Interviewer: The target is an NAD(P)-dependent oxidoreductase from Streptomyces, with this sequence: MATVGAAVRALGPAGPRVIHMGGGAGLLNDGGVRFFDAPGFPEEFKPYAIGQIQALDAYLALDEGVTWTYLSPPPVHFAPGERTGRYRTGLDRPVAGADGQARISYEDYAAALVDEIETPRHLNRRFTVG

The starting nanobody is: QVKLEESGGGLVQAGGSLRLSCAASGSISFIFIDGWFRQAPGKEREFVADIDLSGEGQYYADSVKGRFTIYRDNYKNTVYLQMNSLKPEDTAVYYCNASLWFFFLSYWGQGTQVTVSS

Folding the sequences together gives this model.
């Protein structure tokens, strides 16, 4: 399953690349377990989550010739909200706020995506925001 | 194919209370986050509160914390916004929103007017 999220081609200072707006179910919880594999992950969402995970695996298996970035939202709380212009970044684990919950609005996720296009920091890797 | 219908708006005196309802119908099994937004005349739409499927992940804009409570009744597929200690600045059209997990997609209701008089 090549793409379950959305992927766009971007031209920025790092040249052309694929930017994948991916999923958060493959991120690791505090115990080092993917949220997809953790107890309580909703069964009705599993087919869609596995597609996101498979897409990331496909990017990770790419040889040279394609430059990509995959941006994972938080595993659960990703919805329209406030545009604050602020976010934290992480790699393989959700970035939790003071309440212990990883959350980002669509608006701030979009800001993070644009920032990454304009100032590349995550070539050929997945990162996450919160 | 998700339809959201807001109700419960109206005219209320400052200090009063209202409860808004957002009933969801259609292909609702993929809704993961439900929320409320509001838009006053001449202003941008702003976030008010949202809630996850479990009911435990609730989040509020600073301007409404302590006064508003979001909760859900999953048997009725309805999300509520209890608004207490209302102020004239809470006057707005209130919109509910239902966000589909994974797809960067959401649905909006038609809005319900809340007017808080001095």
């Amino acid at each position: 399953m090549a793409t379950v999220g959305a992927a766009v081609r971007a031209l920025g200072p790092a040249g052309p690349r694929v930017i994948h707006m991916g999923g958060g179910a493959g991120l690791l919880n505090d115990g080092g377990v993917r949220f997809f594999d953790a107890p309580g992950f909703p069964e009705e969402f599993k087919p869609y989550a596995i597609g996101q995970i498979q897409a990331l695996d496909a990017y990770l298996a790419l040889d040279e010739g394609v430059t990509w970035t995959y941006l994972s939202p938080p595993p659960v709380h990703f919805a329209p909200g406030e545009r604050t212009g602020r976010y934290r970044t992480g790699l393989d684990r959700p970035v939790a706020g003071a309440d212990g919950q990883a959350r980002i609005s669509y608006e701030d996720y979009a800001a993070a995506l644009v920032d990454e296009i304009e100032t590349p920091r995550h070539l050929n890797r997945r990162f996450t925001v919160g | 194919q998700v339809k959201l219908e807001e109700s419960g708006g109206g005219l209320v005196q400052a200090g009063g209370s209202l409860r808004l309802s957002c009933a969801a119908s259609g292909s609702i099994s993929f809704i993961f986050i439900d929320g409320w937004f509001r838009q006053a005349p001449g202003k941008e739409r702003e976030f008010v509160a949202d809630i996850d499927l479990s009911g435990e992940g609730q989040y509020y804009a600073d301007s409404v914390k302590g006064r508003f409570t979001i909760y859900r009744d999953n048997y009725k597929n309805t999300v509520y916004l209890q608004m207490n200690s209302l102020k004239p600045e809470d006057t707005a059209v209130y919109y509910c929103n239902a966000s589909l997990w994974f797809f960067f997609l959401s649905y909006w209701g038609q809005g319900t007017q809340v007017t808080v008089s001095s």

All binding outcomes here are predictions, drawn from computed models of the binder on its target.

What do F30I, Q58T, S99A and W101F do to the binder?

Designer: Originally, Phe30 rests against the target's Phe45 and Tyr48, Ser99 against its Ala79, and Trp101 against its Phe41 and Phe45. Gln58 has no consistent partner. The mutant is a large predicted gain and becomes the best design so far.

Phe101 now meets the target's Phe45, Tyr48 and Ala49, and Thr58 makes a backbone hydrogen bond with its Gln101. Ala99 keeps the same partner, Ile30 only grazes its two, and binder Tyr59 leaves target His77 and Gln101. Phenylalanine may fit the aromatic helix surface better than tryptophan, but no substitution can be credited alone.

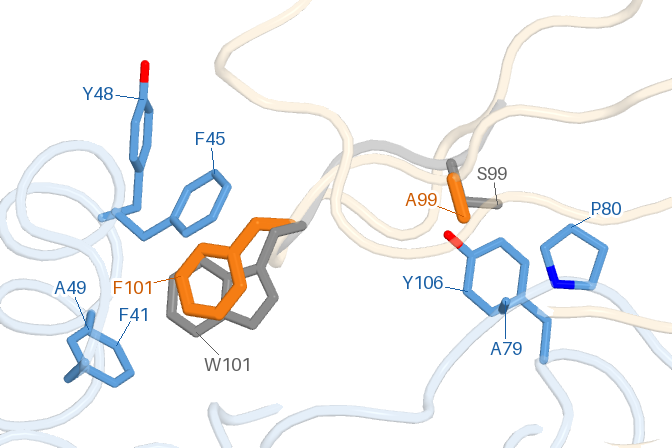
W101F and S99A near target Phe45, Tyr48 and Ala79, with old side chains gray, new ones orange and target residues blue. Only one of the repeated predictions is pictured each time, with dashes for its possible hydrogen bonds; the text counts only contacts that most of the models share.

Interviewer: What about I33H with L100W?

Designer: Ile33 in CDR1 lies against the target's His77 and Ala79, while Leu100 in CDR3 just brushes its Tyr106. This is a far poorer predicted binder, so neither is kept. It has no reliable placement on the target. Histidine may be too polar for that contact, or tryptophan too bulky for the loop.

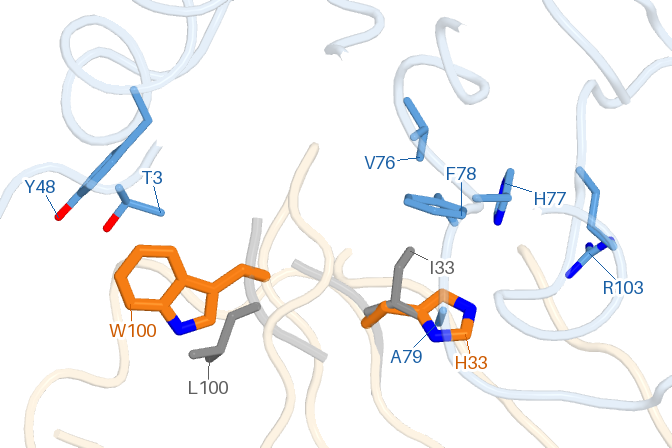
I33H and L100W with target His77, Phe78 and Ala79.

Interviewer: And F103R with S106R, in CDR3?

Designer: Phe103 contacts the target's Tyr48, and Ser106 its Pro80. The pair is expected to hurt badly and is dropped. The model cannot settle on a pose, but long, charged side chains plausibly suit these largely nonpolar partners poorly.

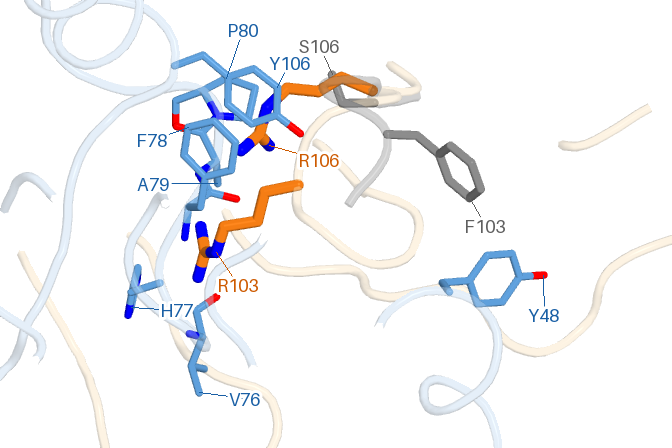
F103R and S106R with target Tyr48 and Pro80.

Interviewer: How do D50E and Y59V fare in CDR2?

Designer: Asp50 touches and hydrogen-bonds to the target's His77 and forms a salt bridge with its Arg103. Tyr59 leans on that arginine and hydrogen-bonds to target Glu82. The result is a large predicted loss, and both original residues stay. The new contacts are uncertain. Glutamate keeps the charge but may reach too far, while valine has neither tyrosine's ring nor its hydroxyl.

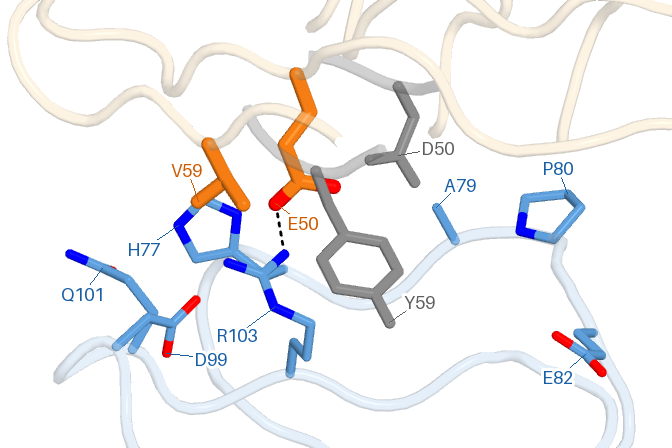
D50E and Y59V with target His77, Glu82 and Arg103.

Interviewer: What happens with F32W and I33V?

Designer: In CDR1, Phe32 touches the target's Phe45 and Val76, and Ile33 its His77 and Ala79. The modelled interface improves, making this the best design so far. Both positions keep their partners, and Trp32 also reaches target Pro75 and Phe78, hydrogen-bonding to the latter's backbone. The larger ring and its NH donor could explain the gain, though Val33 may contribute.

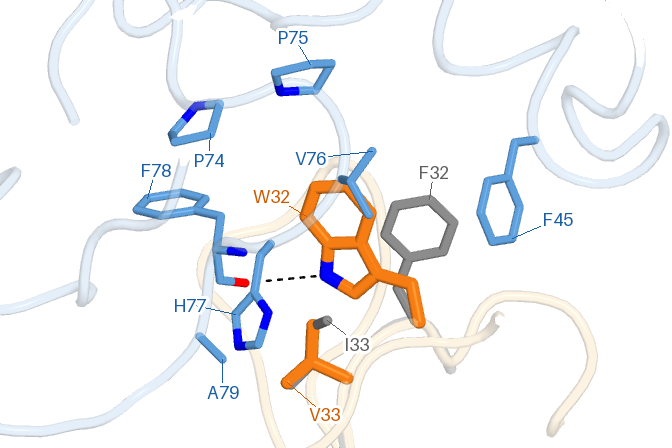
F32W and I33V with target Phe45, Pro75, His77 and Phe78.

Interviewer: And W32S with F102G?

Designer: Trp32 has the contacts just described, and Phe102 in CDR3 sits against the target's Thr3, Tyr48 and Gln52. This mutant is a better predicted binder, and both substitutions carry forward. Ser32 retains only target Phe45, and Gly102 hardly reaches target Tyr48. The contacts do not explain the gain. Removing bulk might let the loops settle more comfortably, or one substitution might outweigh a cost from the other.

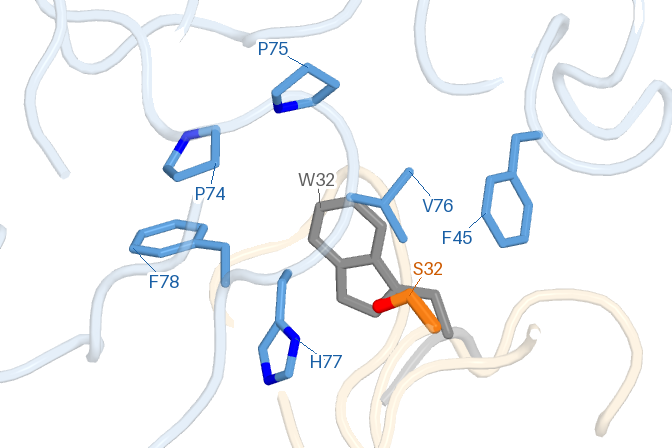
W32S with target Phe45, Pro75, Val76 and Phe78.

Interviewer: What comes of I30V, Y59F, F104L and L105F?

Designer: Ile30 now rests on the target's Phe45 and Tyr48, and Tyr59 engages its Glu82 and Arg103. Phe104 nestles among target Met21, Phe78, Tyr106 and Tyr109, and Leu105 makes a backbone hydrogen bond with that Tyr106. The set is predicted to be very harmful and is discarded. No dependable pose emerges. Losing the hydroxyl at 59 or the ring at 104 could matter, but the effects cannot be separated.

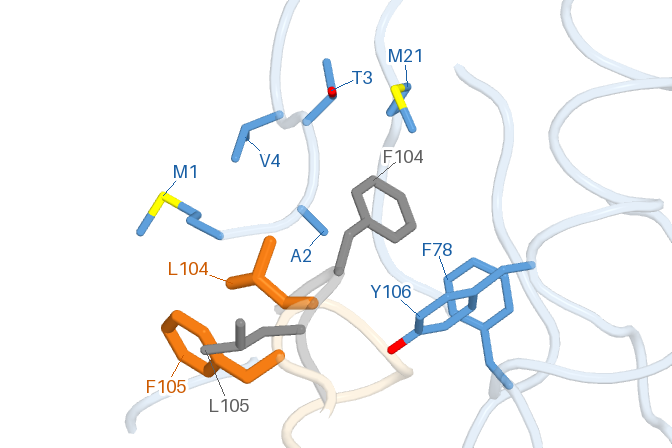
F104L and L105F with target Met21, Phe78 and Tyr106.

Interviewer: How about Y59T with N97Q?

Designer: Tyr59 holds the target's Glu82 and Arg103, while Asn97 in CDR3 skims its Pro80. The predicted loss is large, so neither is adopted. The binder's placement is unresolved, but threonine is probably too short to reproduce tyrosine's contacts, despite having a hydroxyl. Gln97 could also be responsible.

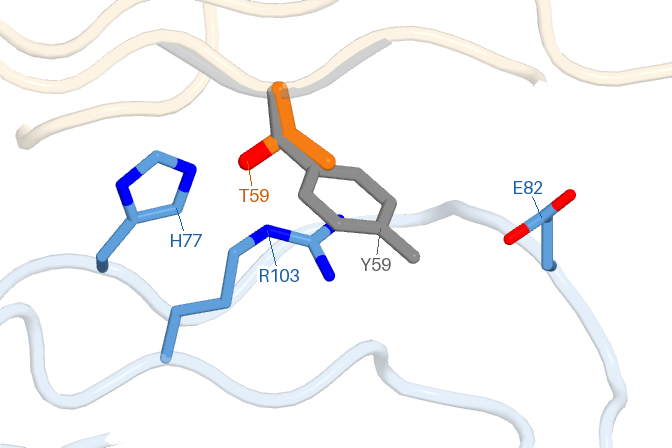
Y59T with target His77, Glu82 and Arg103.

Interviewer: What do F103I and S106D do?

Designer: They replace the residues lying against the target's Tyr48 and Pro80. The modelled interface deteriorates sharply, and the pair is left behind. With no trustworthy pose, one guess is that a charge beside that proline is costly, which would also fit the earlier arginine at binder position 106.

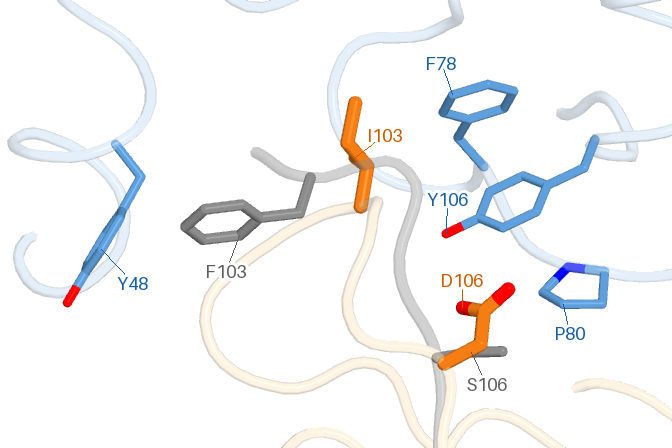
F103I and S106D with target Tyr48 and Pro80.

Interviewer: And D52E with L100G?

Designer: Asp52 in CDR2 lightly touches the target's His77 and Gln101, and Leu100 now has no lasting contact. This is a much poorer predicted binder and is not retained.

Glu52 touches and hydrogen-bonds to target His77, and Gly100 grazes target Val76 and Phe78. Binder Ser29 and Ser32 gain hydrogen bonds to the target's Glu44 and Val76 backbone, respectively. However, binder Ser32 and Leu53 lose target Phe45, and binder Phe101 loses target Tyr48. The added hydrogen bonds apparently cannot repay the lost packing, and glycine may loosen CDR3.

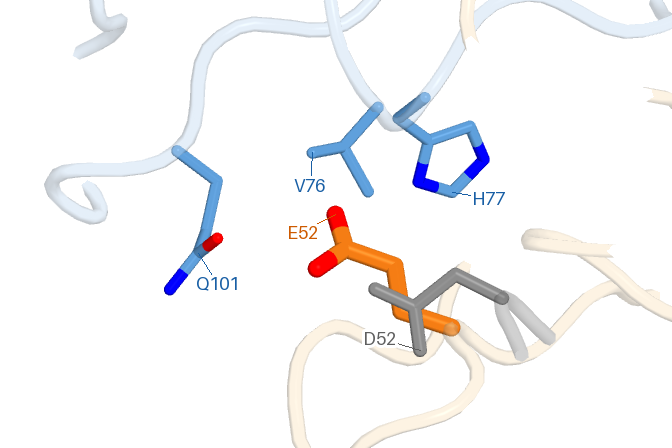
D52E with target Val76, His77 and Gln101.

Interviewer: What follows from I30R and A99Y?

Designer: Ile30 covers the target's Phe45 and Tyr48, and Ala99 meets its Ala79. The pair is expected to hurt greatly and is set aside. The geometry is uncertain, but tyrosine may crowd a spot that accommodates serine or alanine, and arginine brings charge to a hydrophobic contact.

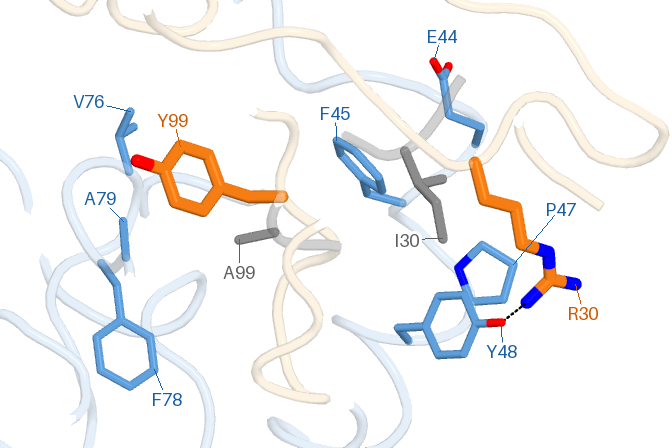
I30R and A99Y with target Phe45, Tyr48 and Ala79.

Interviewer: What about L53Y, G57S, F104P and S106D?

Designer: In CDR2, Leu53 contacts the target's Phe45, and Gly57 brushes its His77 and Gln101. Phe104 occupies the hydrophobic patch around target Phe78, and Ser106 adjoins target Pro80. A large predicted loss rules the set out, and no clear pose is found. Proline removes the aromatic ring and constrains the backbone, and Asp106 again accompanies a loss, so either could be at fault.

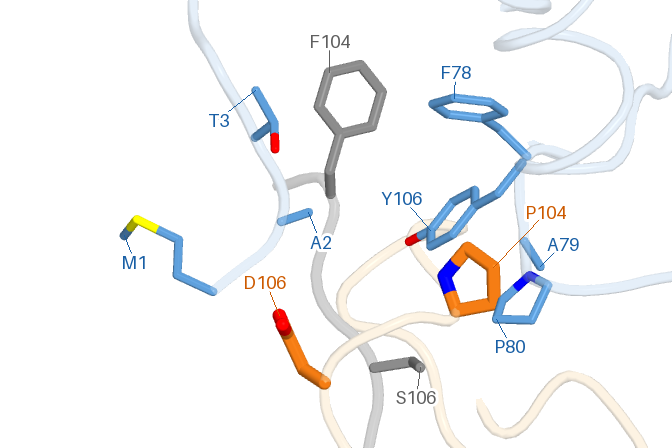
F104P and S106D with target Phe78, Pro80 and Tyr106.

Interviewer: How does F101E with L105I turn out?

Designer: Phe101 spans the target's Phe41, Phe45, Tyr48 and Ala49, and Leu105 has its backbone hydrogen bond with target Tyr106. The pair is predicted to be severely harmful and is not kept. New contacts cannot be assigned, but burying glutamate among those rings would likely be costly, and the branching of isoleucine might disturb the loop.

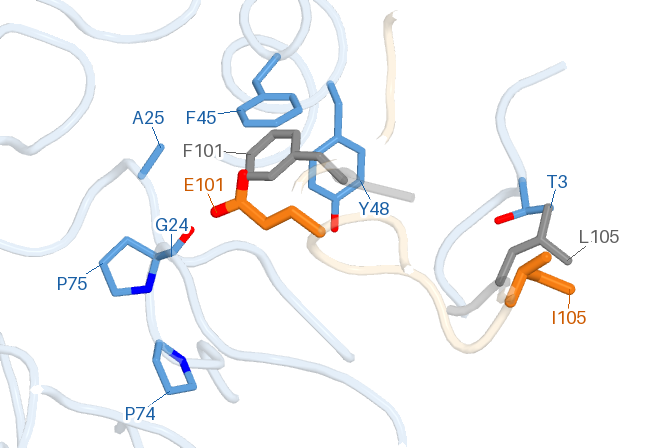
F101E and L105I with target Phe45 and Tyr48.

Interviewer: And S29L with F103S?

Designer: Ser29 in CDR1 touches the target's Glu44, and Phe103 its Tyr48. These are predicted to be harmless but bring no gain, so the best design so far stands. Leu29 keeps the same partner, while Ser103 trades ring packing for a backbone hydrogen bond with target Tyr106. The ring therefore seems dispensable, which casts more suspicion on S106R and S106D in the earlier pairs.

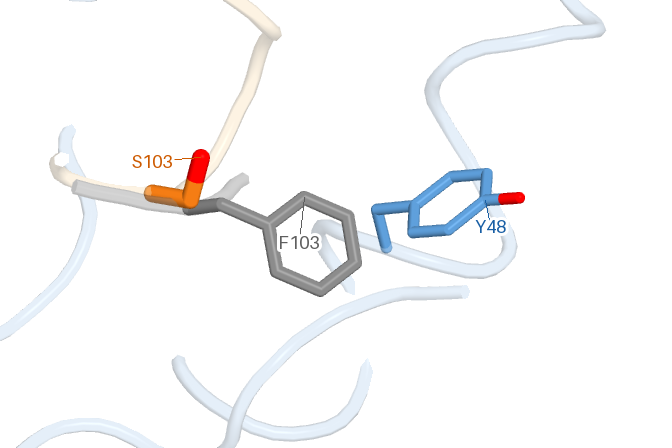
F103S with target Tyr48.

Interviewer: What happens with Y59I, A99G, F101G and F104R?

Designer: Tyr59 engages the target's Glu82 and Arg103, Ala99 its Ala79, Phe101 its aromatic helix surface, and Phe104 the patch around its Phe78. The modelled interface deteriorates greatly, and none carries forward. No convincing pose remains, probably because several packing contacts are stripped together and a charge replaces a hydrophobic ring.

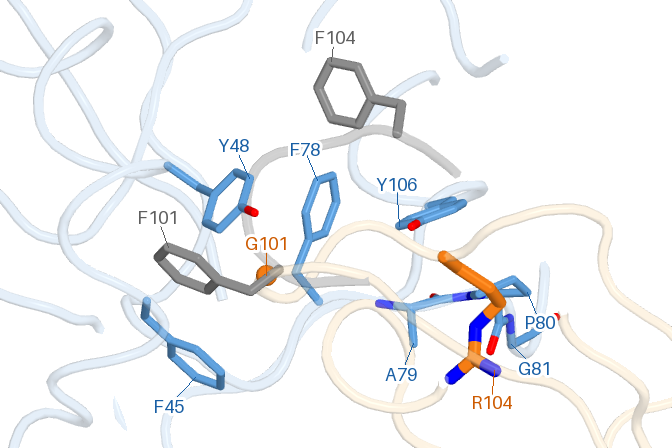
F101G and F104R with target Phe45, Tyr48, Phe78 and Tyr106.

Interviewer: What about I31V with G102D?

Designer: Ile31 in CDR1 only skims the target's Phe45, as Gly102 does its Tyr48. Predicted binding is essentially unchanged, and the pair is not adopted. Val31 keeps the faint contact, and Asp102 brushes target Gly22 to Gly24, Tyr48, Ala49, Gln52 and Pro73. Both positions seem peripheral enough to tolerate these changes.

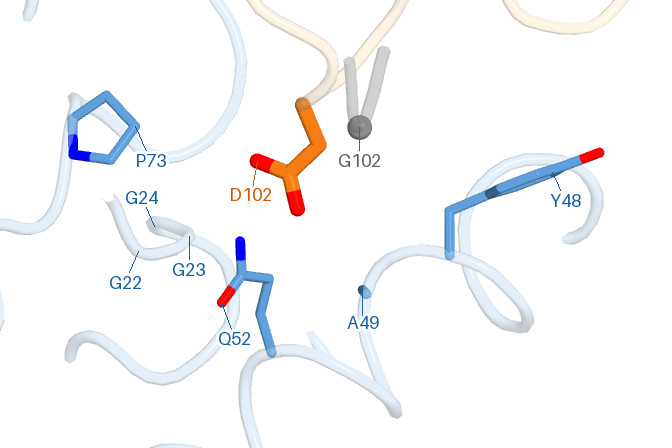
G102D with target Gly23, Tyr48, Gln52 and Pro73.

Interviewer: Which design is best overall?

Designer: The one carrying F30I, F32S, I33V, Q58T, S99A, W101F and F102G. It is a far better predicted binder than the starting nanobody, with a confidently modelled interface.

Its sequence is: QVKLEESGGGLVQAGGSLRLSCAASGSISIISVDGWFRQAPGKEREFVADIDLSGEGTYYADSVKGRFTIYRDNYKNTVYLQMNSLKPEDTAVYYCNAALFGFFLSYWGQGTQVTVSS

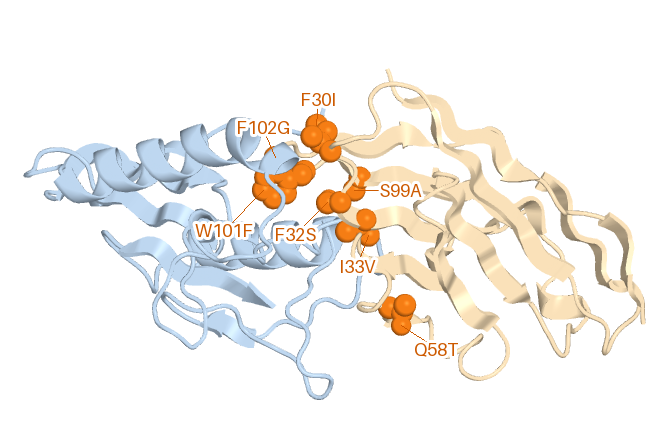
The whole final complex, with the target pale blue, the binder pale orange and side chains that differ from the start as orange spheres.

Interviewer: What does this target want from a binder?

Designer: The predictions favor two aromatic anchors in CDR3: Phe101 against the target's Phe41, Phe45, Tyr48 and Ala49, and Phe104 among its Met21, Phe78, Tyr106 and Tyr109. Binder Ile30 and Leu53 add hydrophobic cover around target Phe45.

Along the target's loop from His77 to Glu82, they favor the binder's compact Val33, Ala99 and Ser106, alongside framework Phe37 and Phe47. The polar contacts come from binder Asp50 with target His77 and Arg103, binder Tyr59 with target Glu82, and the backbone hydrogen bond between binder Leu105 and target Tyr106. Binder positions 32, 102 and 103 can do without large rings.

Because the substitutions come in groups, individual roles remain inferences. Still, the predictions favor avoiding charge at binder positions 30, 101, 104 and 106, bulk at 99, and replacement of Asp50, Tyr59 or Leu100. They also favor preserving the packing on the target's Phe45 and Tyr48 over exchanging it for extra hydrogen bonds.